# Edits to a minibinder against the translation factor SUI1 homolog

A lysine on a β-strand, two residues along from a tyrosine, is the landmark of this site on the protein translation factor SUI1 homolog. The binder set against it was a helical minibinder of 92 residues.

Target sequence: MIGGICPTCGLPKELCICEEVAKEQQRINVKVNKRRYGKEVTVIEGLDPTDIDLEDLSKFMKGKLACGGTVKGNSIELQGNHRDRVKELLSLKGYSTENIS

Starting binder: SNAVNIADEVAEKAAEEYPDVPDREEVAEEVAEEIKDTAENQGKVEQVIMFANGQIAEIDKILEGLDPDSEDAKGLRLMKLIYEKAKEVLES

Predicted complex (target, then binder):
């Protein structure tokens, strides 16, 4: 039983920086796709579900944008064209703007 | 919430008004699920109304560039009707 040890890096949890490192290494793509009748969705790709709680991030985005959306596989789809706003919200969650395209 | 309870009924009744939209039942299901998801995530009627207003605005913009007799225009008008009916119920 691993008590107080990060299973990824093996350090005590108070010394572990794996989450911060993971966020700095994420390559996130935010794009706008067309759906039925030319309506738009914003798609967040490049998320690693082992590092990121996709449902929690989806709920955060939907709440801030007052929009619908769903998690599909390793991507988040949000109703409407929210590309710029999503990039801002990702930055607020601690993702580096240099890693968001 | 009230939006969750009315979404399916509103969408089904709107689809009945558009018999010439072949996928009207799928459209109705998709829009109803969007409304229910928004209501569950937000918990506030005002946020669902804001969502519906945003969808209507997007639809109106797309319609400006379409032939009004096109299949896409007909489908968009069904979607718009669903959002409008949902708003009417939520605002009453």
């Amino acid at each position: 039983m691993i008590g107080g040890i990060c299973p990824t890096c093996g350090l005590p949890k108070e010394l572990c920086i794996c989450e911060e490192v993971a966020k700095e290494q994420q390559r996130i793509n935010v794009k706008v796709n067309k759906r039925r009748y030319g309506k738009e969705v914003t798609v967040i790709e490049g998320l690693d579900p082992t590092d990121i709680d996709l449902e929690d991030l989806s709920k955060f985005m939907k709440g801030k944008l007052a929009c619908g959306g769903t998690v599909k596989g390793n991507s988040i789809e949000l109703q409407g064209n929210h590309r710029d706003r999503v990039k801002e919200l990702l930055s607020l969650k601690g993702y580096s703007t240099e890693n968001i395209s | 919430s009230n939006a969750v309870n009315i979404a399916d009924e509103v969408a089904e009744k709107a689809a009945e008004e558009y018999p010439d939209v072949p996928d009207r039942e799928e459209v109705a299901e998709e829009v109803a699920e969007e409304i229910k998801d928004t209501a569950e995530n937000q918990g506030k009627v005002e946020q669902v109304i804001m969502f519906a207003n945003g969808q209507i605005a997007e639809i109106d913009k797309i319609l400006e560039g379409l032939d009004p007799d096109s299949e896409d225009a007909k489908g968009l008008r069904l979607m718009k009707l669903i959002y409008e009916k949902a708003k009417e119920v939520l605002e009453s």

At the start, binder helices 3 and 4 met that lysine, K39, and helix 4 also covered target Y37. Helix 2 ran past target R36, Q79 and K62. Each mutant was made from the best design so far, called the parent, and compared with it. All structures and outcomes here are model predictions, and none was tested by experiment.

## E33→K + G75→V

Binder E33, in helix 2, had no steady contact with the target, and G75, in helix 4, only grazed target Y37. Compared with the parent, the mutant showed a gain in predicted affinity. V75 packed against Y37, while K33 found no lasting partner. Added nonpolar surface against the ring is a plausible reason, although neither edit was tried alone. Both were carried forward.

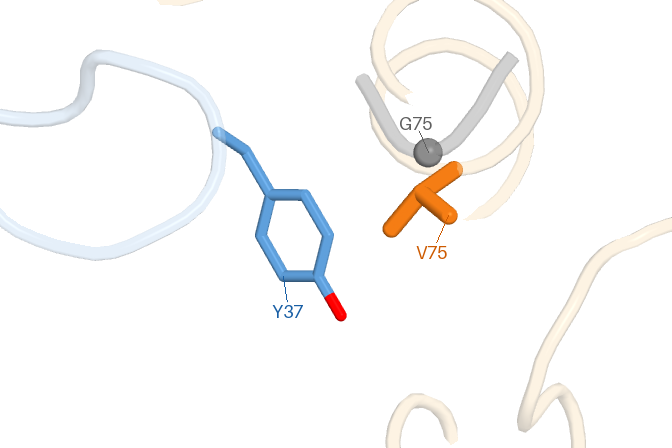
G75→V beside target Y37, with the old side chain in gray, the new one in orange and the target in blue. In every panel, a dashed line is a polar contact in that particular model; the discussion ignores those that don't recur across predictions.

## E58→D + V75→G

Binder E58, in helix 3, packed against target K39, formed a salt bridge with it and hydrogen-bonded to the backbone of target E40. Binder V75 rested on target Y37. The mutant's predicted affinity sank far below the parent's. D58 only brushed target K39 and G80, and G75 scarcely reached Y37. Aspartate keeps the charge but is one methylene shorter, so it probably lacked reach; losing the valine may have added to the cost.

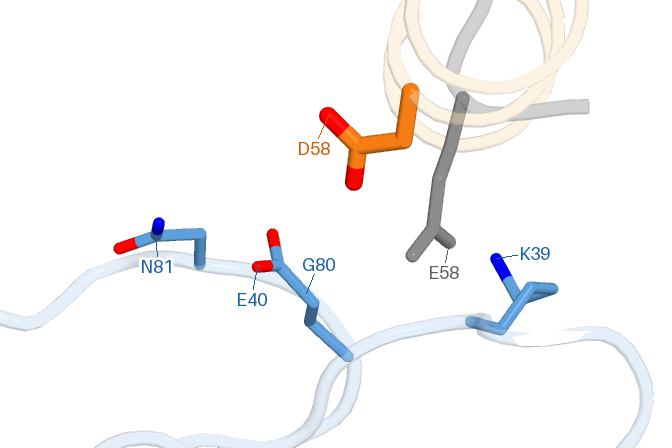
E58→D with target K39, E40, G80 and N81.

## E58→R

This edit reversed the charge of binder E58, which paired with target K39 but also lay near the acidic E40. The modelled complex bound far less tightly than the parent's. No reliable placement of the binder emerged, so there were no contacts to interpret. Repulsion between arginine and K39 is a reasonable guess.

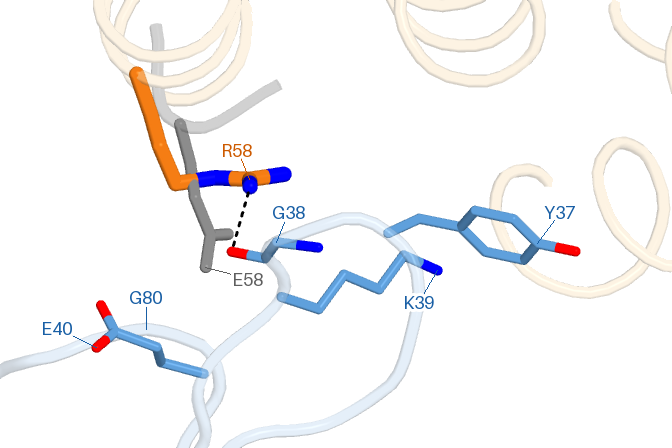
E58→R with target Y37, G38, K39, E40 and G80.

## M50→R

Binder M50, in helix 3, lay against A66 in a target loop. The mutant was predicted to bind about as tightly as the parent, which was retained. R50 still packed on A66, and binder E30 gained a salt bridge to target R36. Arginine's aliphatic stem probably stood in for methionine.

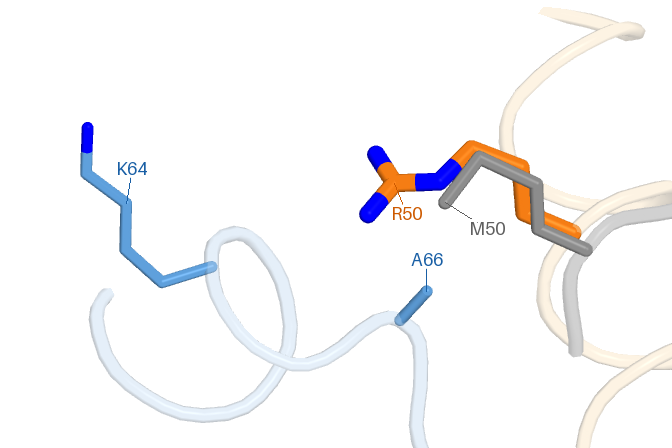
M50→R with target K64 and A66.

## Q47→M + Q55→A

In binder helix 3, Q47 hydrogen-bonded to the backbone of target G63, and Q55 to target K39. Taken together, the edits appeared to disfavor binding strongly in the model. Neither new residue held a steady contact, and binder E58 lost its salt bridge to K39, although binder F51 gained packing on target Q79. The lost polar contacts probably mattered, but the cost cannot be assigned to either edit.

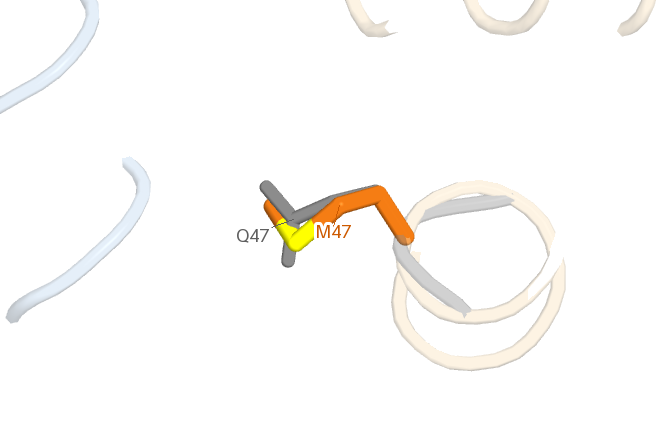
Q47→M, with the old binder laid onto the new pose and no target residue near enough to draw.

## E34→T

Binder E34, in helix 2, hydrogen-bonded to target Q79. When introduced into this parent, threonine impaired predicted binding. T34 made only glancing contact with Q79, and binder D23 lost its salt bridge to target R36. In this setting, the shorter side chain apparently failed to replace the glutamate's bond.

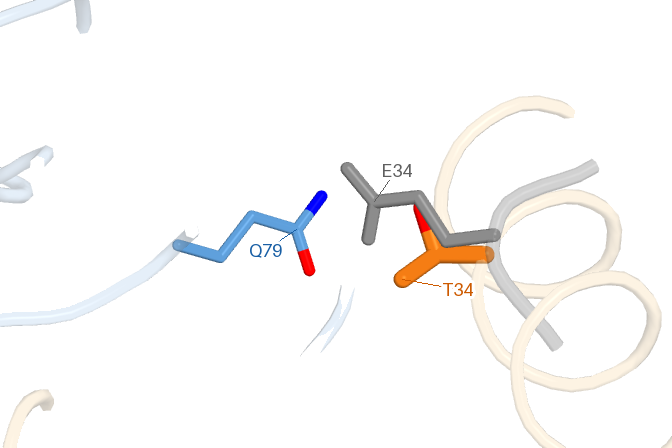
E34→T with target Q79.

## E58→Q

Glutamine kept the length of binder E58 while removing the charge that paired with target K39. Compared with the parent, this mutant showed a large loss of computed affinity. Q58 merely skimmed target K39, E40 and G80. Since the two side chains are so alike in shape, the negative charge seems to have held these contacts together.

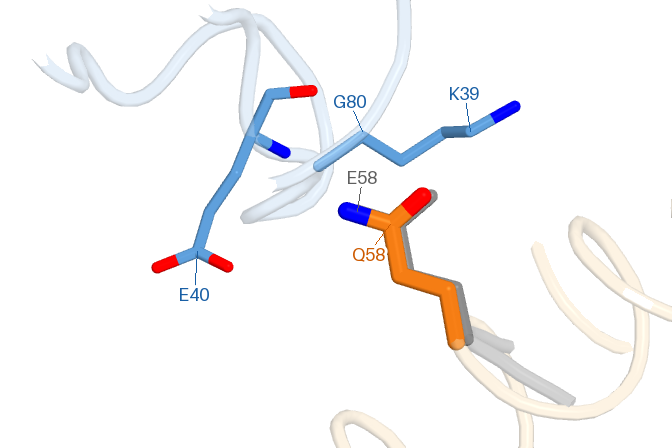
E58→Q with target K39, E40 and G80.

## T38→R

Binder T38, in helix 2, had no persistent target contact. With arginine there, predicted affinity fell far below the parent's. R38 hydrogen-bonded to the backbone of target K62 and C67 and packed on A66. However, binder Q47 lost its bond to target G63, and binder M50 and F51 came off A66. The long side chain probably made its contacts at the expense of helix 3.

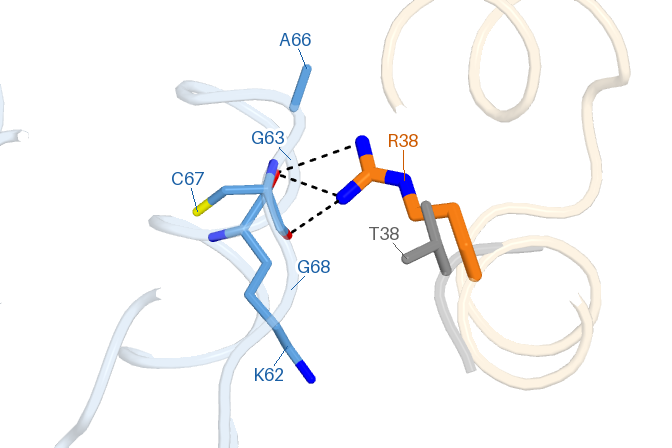
T38→R with target K62, G63, A66, C67 and G68.

## T38→V

Valine kept the branched shape of the unengaged binder T38, exchanging its hydroxyl for a methyl group. The modelled complex bound more tightly than the parent's. V38 packed against target C67. Nearby, binder D37 gained a salt bridge to target K62, while binder Q42 and Q47 settled on target G63 and A66, respectively. A compact nonpolar group probably let the helices seat against this patch. The mutant became the parent.

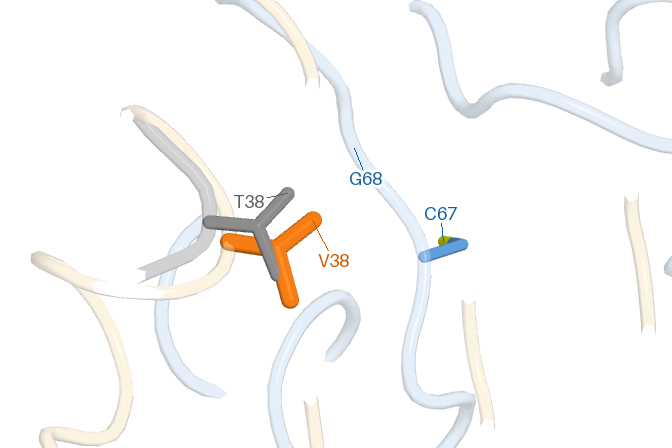
T38→V with target C67 and G68.

## N41→W

Binder N41, in helix 2, hydrogen-bonded to the backbone of target K59 and packed against K59 and K62. The mutant was predicted to bind far less tightly than the parent. W41 lay on target K59, K62 and G63 without that hydrogen bond, and binder Q42 traded its packing on G63 for a bond to the K62 backbone. The large ring apparently could not substitute for a small, well-placed amide.

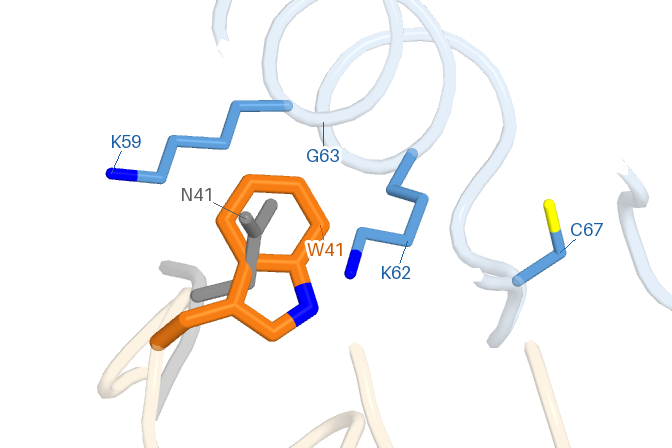
N41→W with target K59, K62, G63 and C67.

## E58→F

An aromatic ring replaced the binder carboxylate that engaged target K39 and the E40 backbone. On its own, the edit appeared to disfavor binding heavily in the prediction. The model did not settle on a trustworthy arrangement of the complex. Phenylalanine's side chain can supply neither the salt bridge nor the hydrogen bond, which may be why.

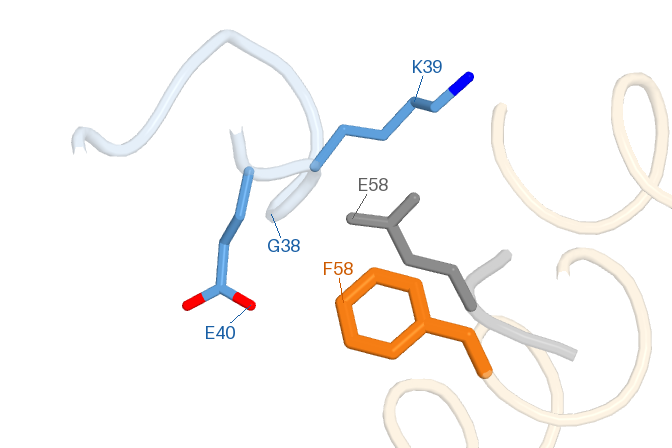
E58→F with target G38, K39 and E40.

## E34→V + E58→A

Binder E34 packed against and hydrogen-bonded to target Q79, while binder E58 held target K39 and the E40 backbone. Introduced together, the edits severely impaired predicted binding. The binder's position was too uncertain for contacts to be read. Given the other mutants at position 58, losing that glutamate could have been enough, and the share due to V34 is unknown.

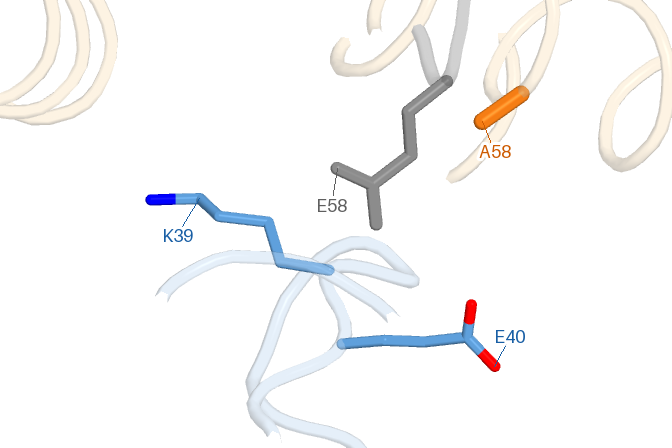
E58→A with target K39 and E40.

## F51→M

Binder F51, in helix 3, packed against target A66, C67 and Q79. Compared with the parent, the binder carrying methionine gained predicted affinity. M51 touched A66 and C67 only lightly, and binder E34 lost its hydrogen bond and packing with Q79, so the contacts do not explain the gain. A slimmer, more flexible side chain may simply have been easier to accommodate. The edit was carried forward.

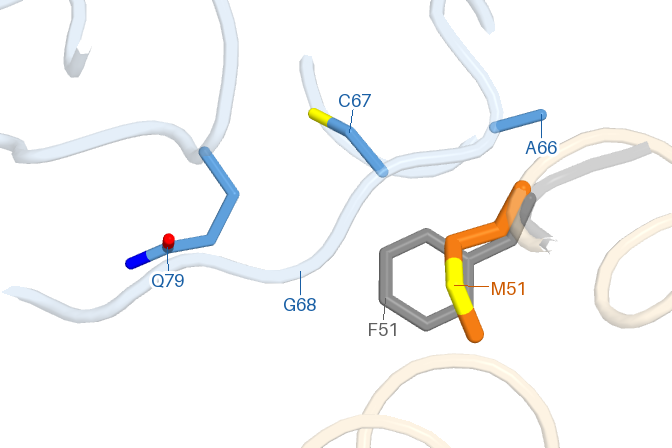
F51→M with target A66, C67, G68 and Q79.

## V38→Q

Binder V38 sat against target C67. With glutamine in its place, predicted affinity dropped below the parent's. Q38 only grazed target K62, A66, C67 and G68. Binder D37 lost its links to target K62 and G69, and binder N41 its bond to target K59, although binder Q42 and M51 picked up contacts. The longer, polar side chain probably unsettled this stretch of helix 2.

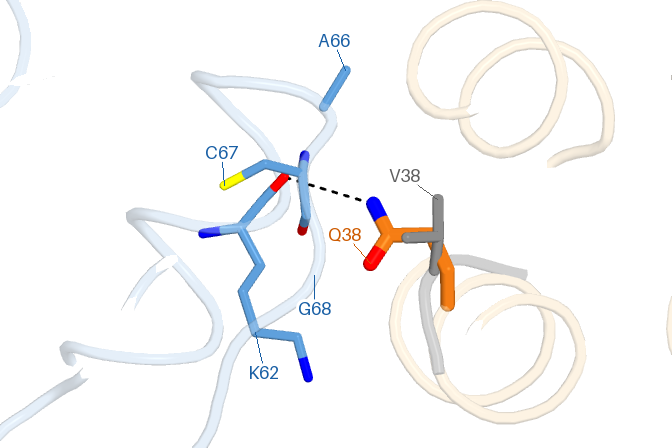
V38→Q with target K62, A66, C67 and G68.

## V38→D

Here a negative charge replaced the binder valine resting on target C67. The computed complex bound far less tightly than the parent's. D38 found no stable partner, and the binder shifted. Its E26 and D37 lost their salt bridges to target R36 and K62, while its V4, N5 and D8 met the target instead. The cost of burying a carboxylate beside C67 probably drove the rearrangement.

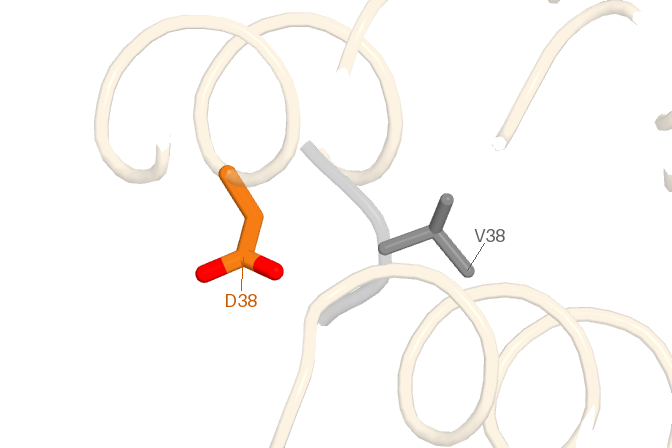
V38→D, with the old binder superimposed on the new pose and no target residue close enough to show.

## E34→T in the M51 parent

In this parent, binder E34 barely reached target Q79. The threonine mutant was predicted to bind about as tightly as the parent and was not kept. T34 hydrogen-bonded to Q79. The same edit had been costly earlier, when it removed a bond to Q79, which suggests that its effect depended on the surrounding residues.

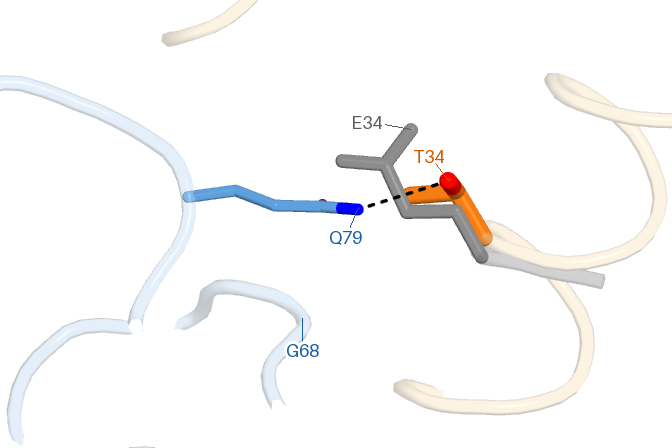
E34→T with target G68 and Q79.

## D72→R

Binder D72, in helix 4, lay against target Y37. Taken on its own, the charge reversal appeared neutral for modelled binding, and the parent stayed. R72 also packed on Y37, suggesting that this contact depended little on charge.

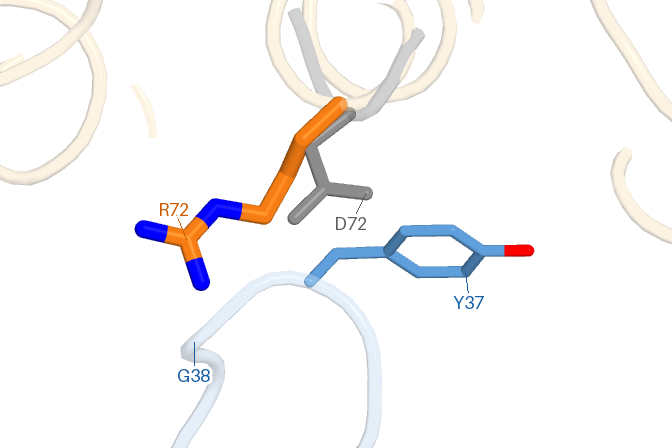
D72→R with target Y37 and G38.

## E58→Y

Binder E58 still paired with target K39 and bonded to the E40 backbone. When introduced here, tyrosine greatly impaired predicted binding. Y58 packed on target K39 and E40, and hydrogen-bonded to E40 and to the backbone of G38 and E40. Those contacts apparently could not make up for the missing salt bridge.

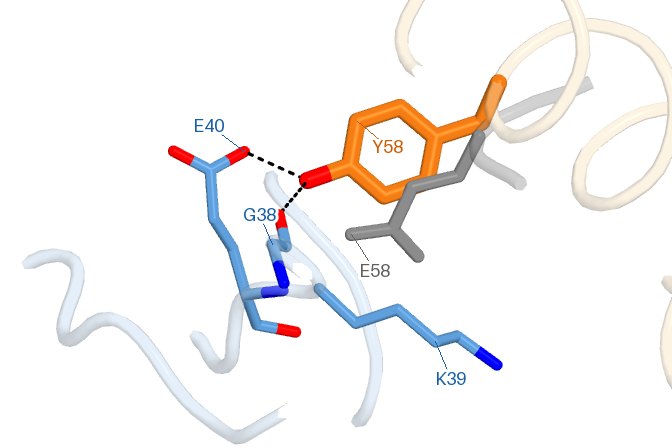
E58→Y with target G38, K39 and E40.

## E33→K + T38→V + F51→M + G75→V

The best design of the series carried these four edits, and its predicted binding was far better than that of the starting binder.

Final binder: SNAVNIADEVAEKAAEEYPDVPDREEVAEEVAKEIKDVAENQGKVEQVIMMANGQIAEIDKILEGLDPDSEDAKVLRLMKLIYEKAKEVLES

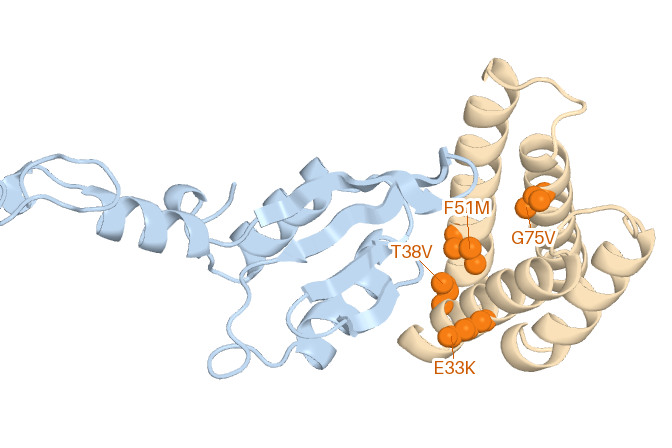
The whole final complex, with the target in pale blue, the binder in pale orange and the side chains that differ from the start as orange spheres.

## What this target wants from a binder

The predictions most consistently favored glutamate at binder position 58, apparently because it has both the charge to pair with target K39 and the reach to bond to the E40 backbone. Every mutant that replaced it fared far worse. Binder Q55, I62, L76 and M79 completed the surroundings of K39. Valine at 75 added packing on target Y37, though it was favored only in paired edits.

Along target residues 59 to 69, the predictions favored a compact nonpolar side chain at binder position 38, with valine ahead of threonine, glutamine, arginine and aspartate. They also preferred methionine to phenylalanine at 51 and asparagine to tryptophan at 41. In the best design, binder N41 and Q47 bonded to the target backbone, binder D37 paired with target K62, and binder D23 and E26 paired with target R36.

Binder positions 50 and 72 tolerated arginine, while tolerance of threonine at 34 depended on the parent. The predictions argued against replacing E58, removing Q47 and Q55 together, putting a bulky ring at 41, or placing a long or charged side chain at 38, even where the new residue made contacts of its own.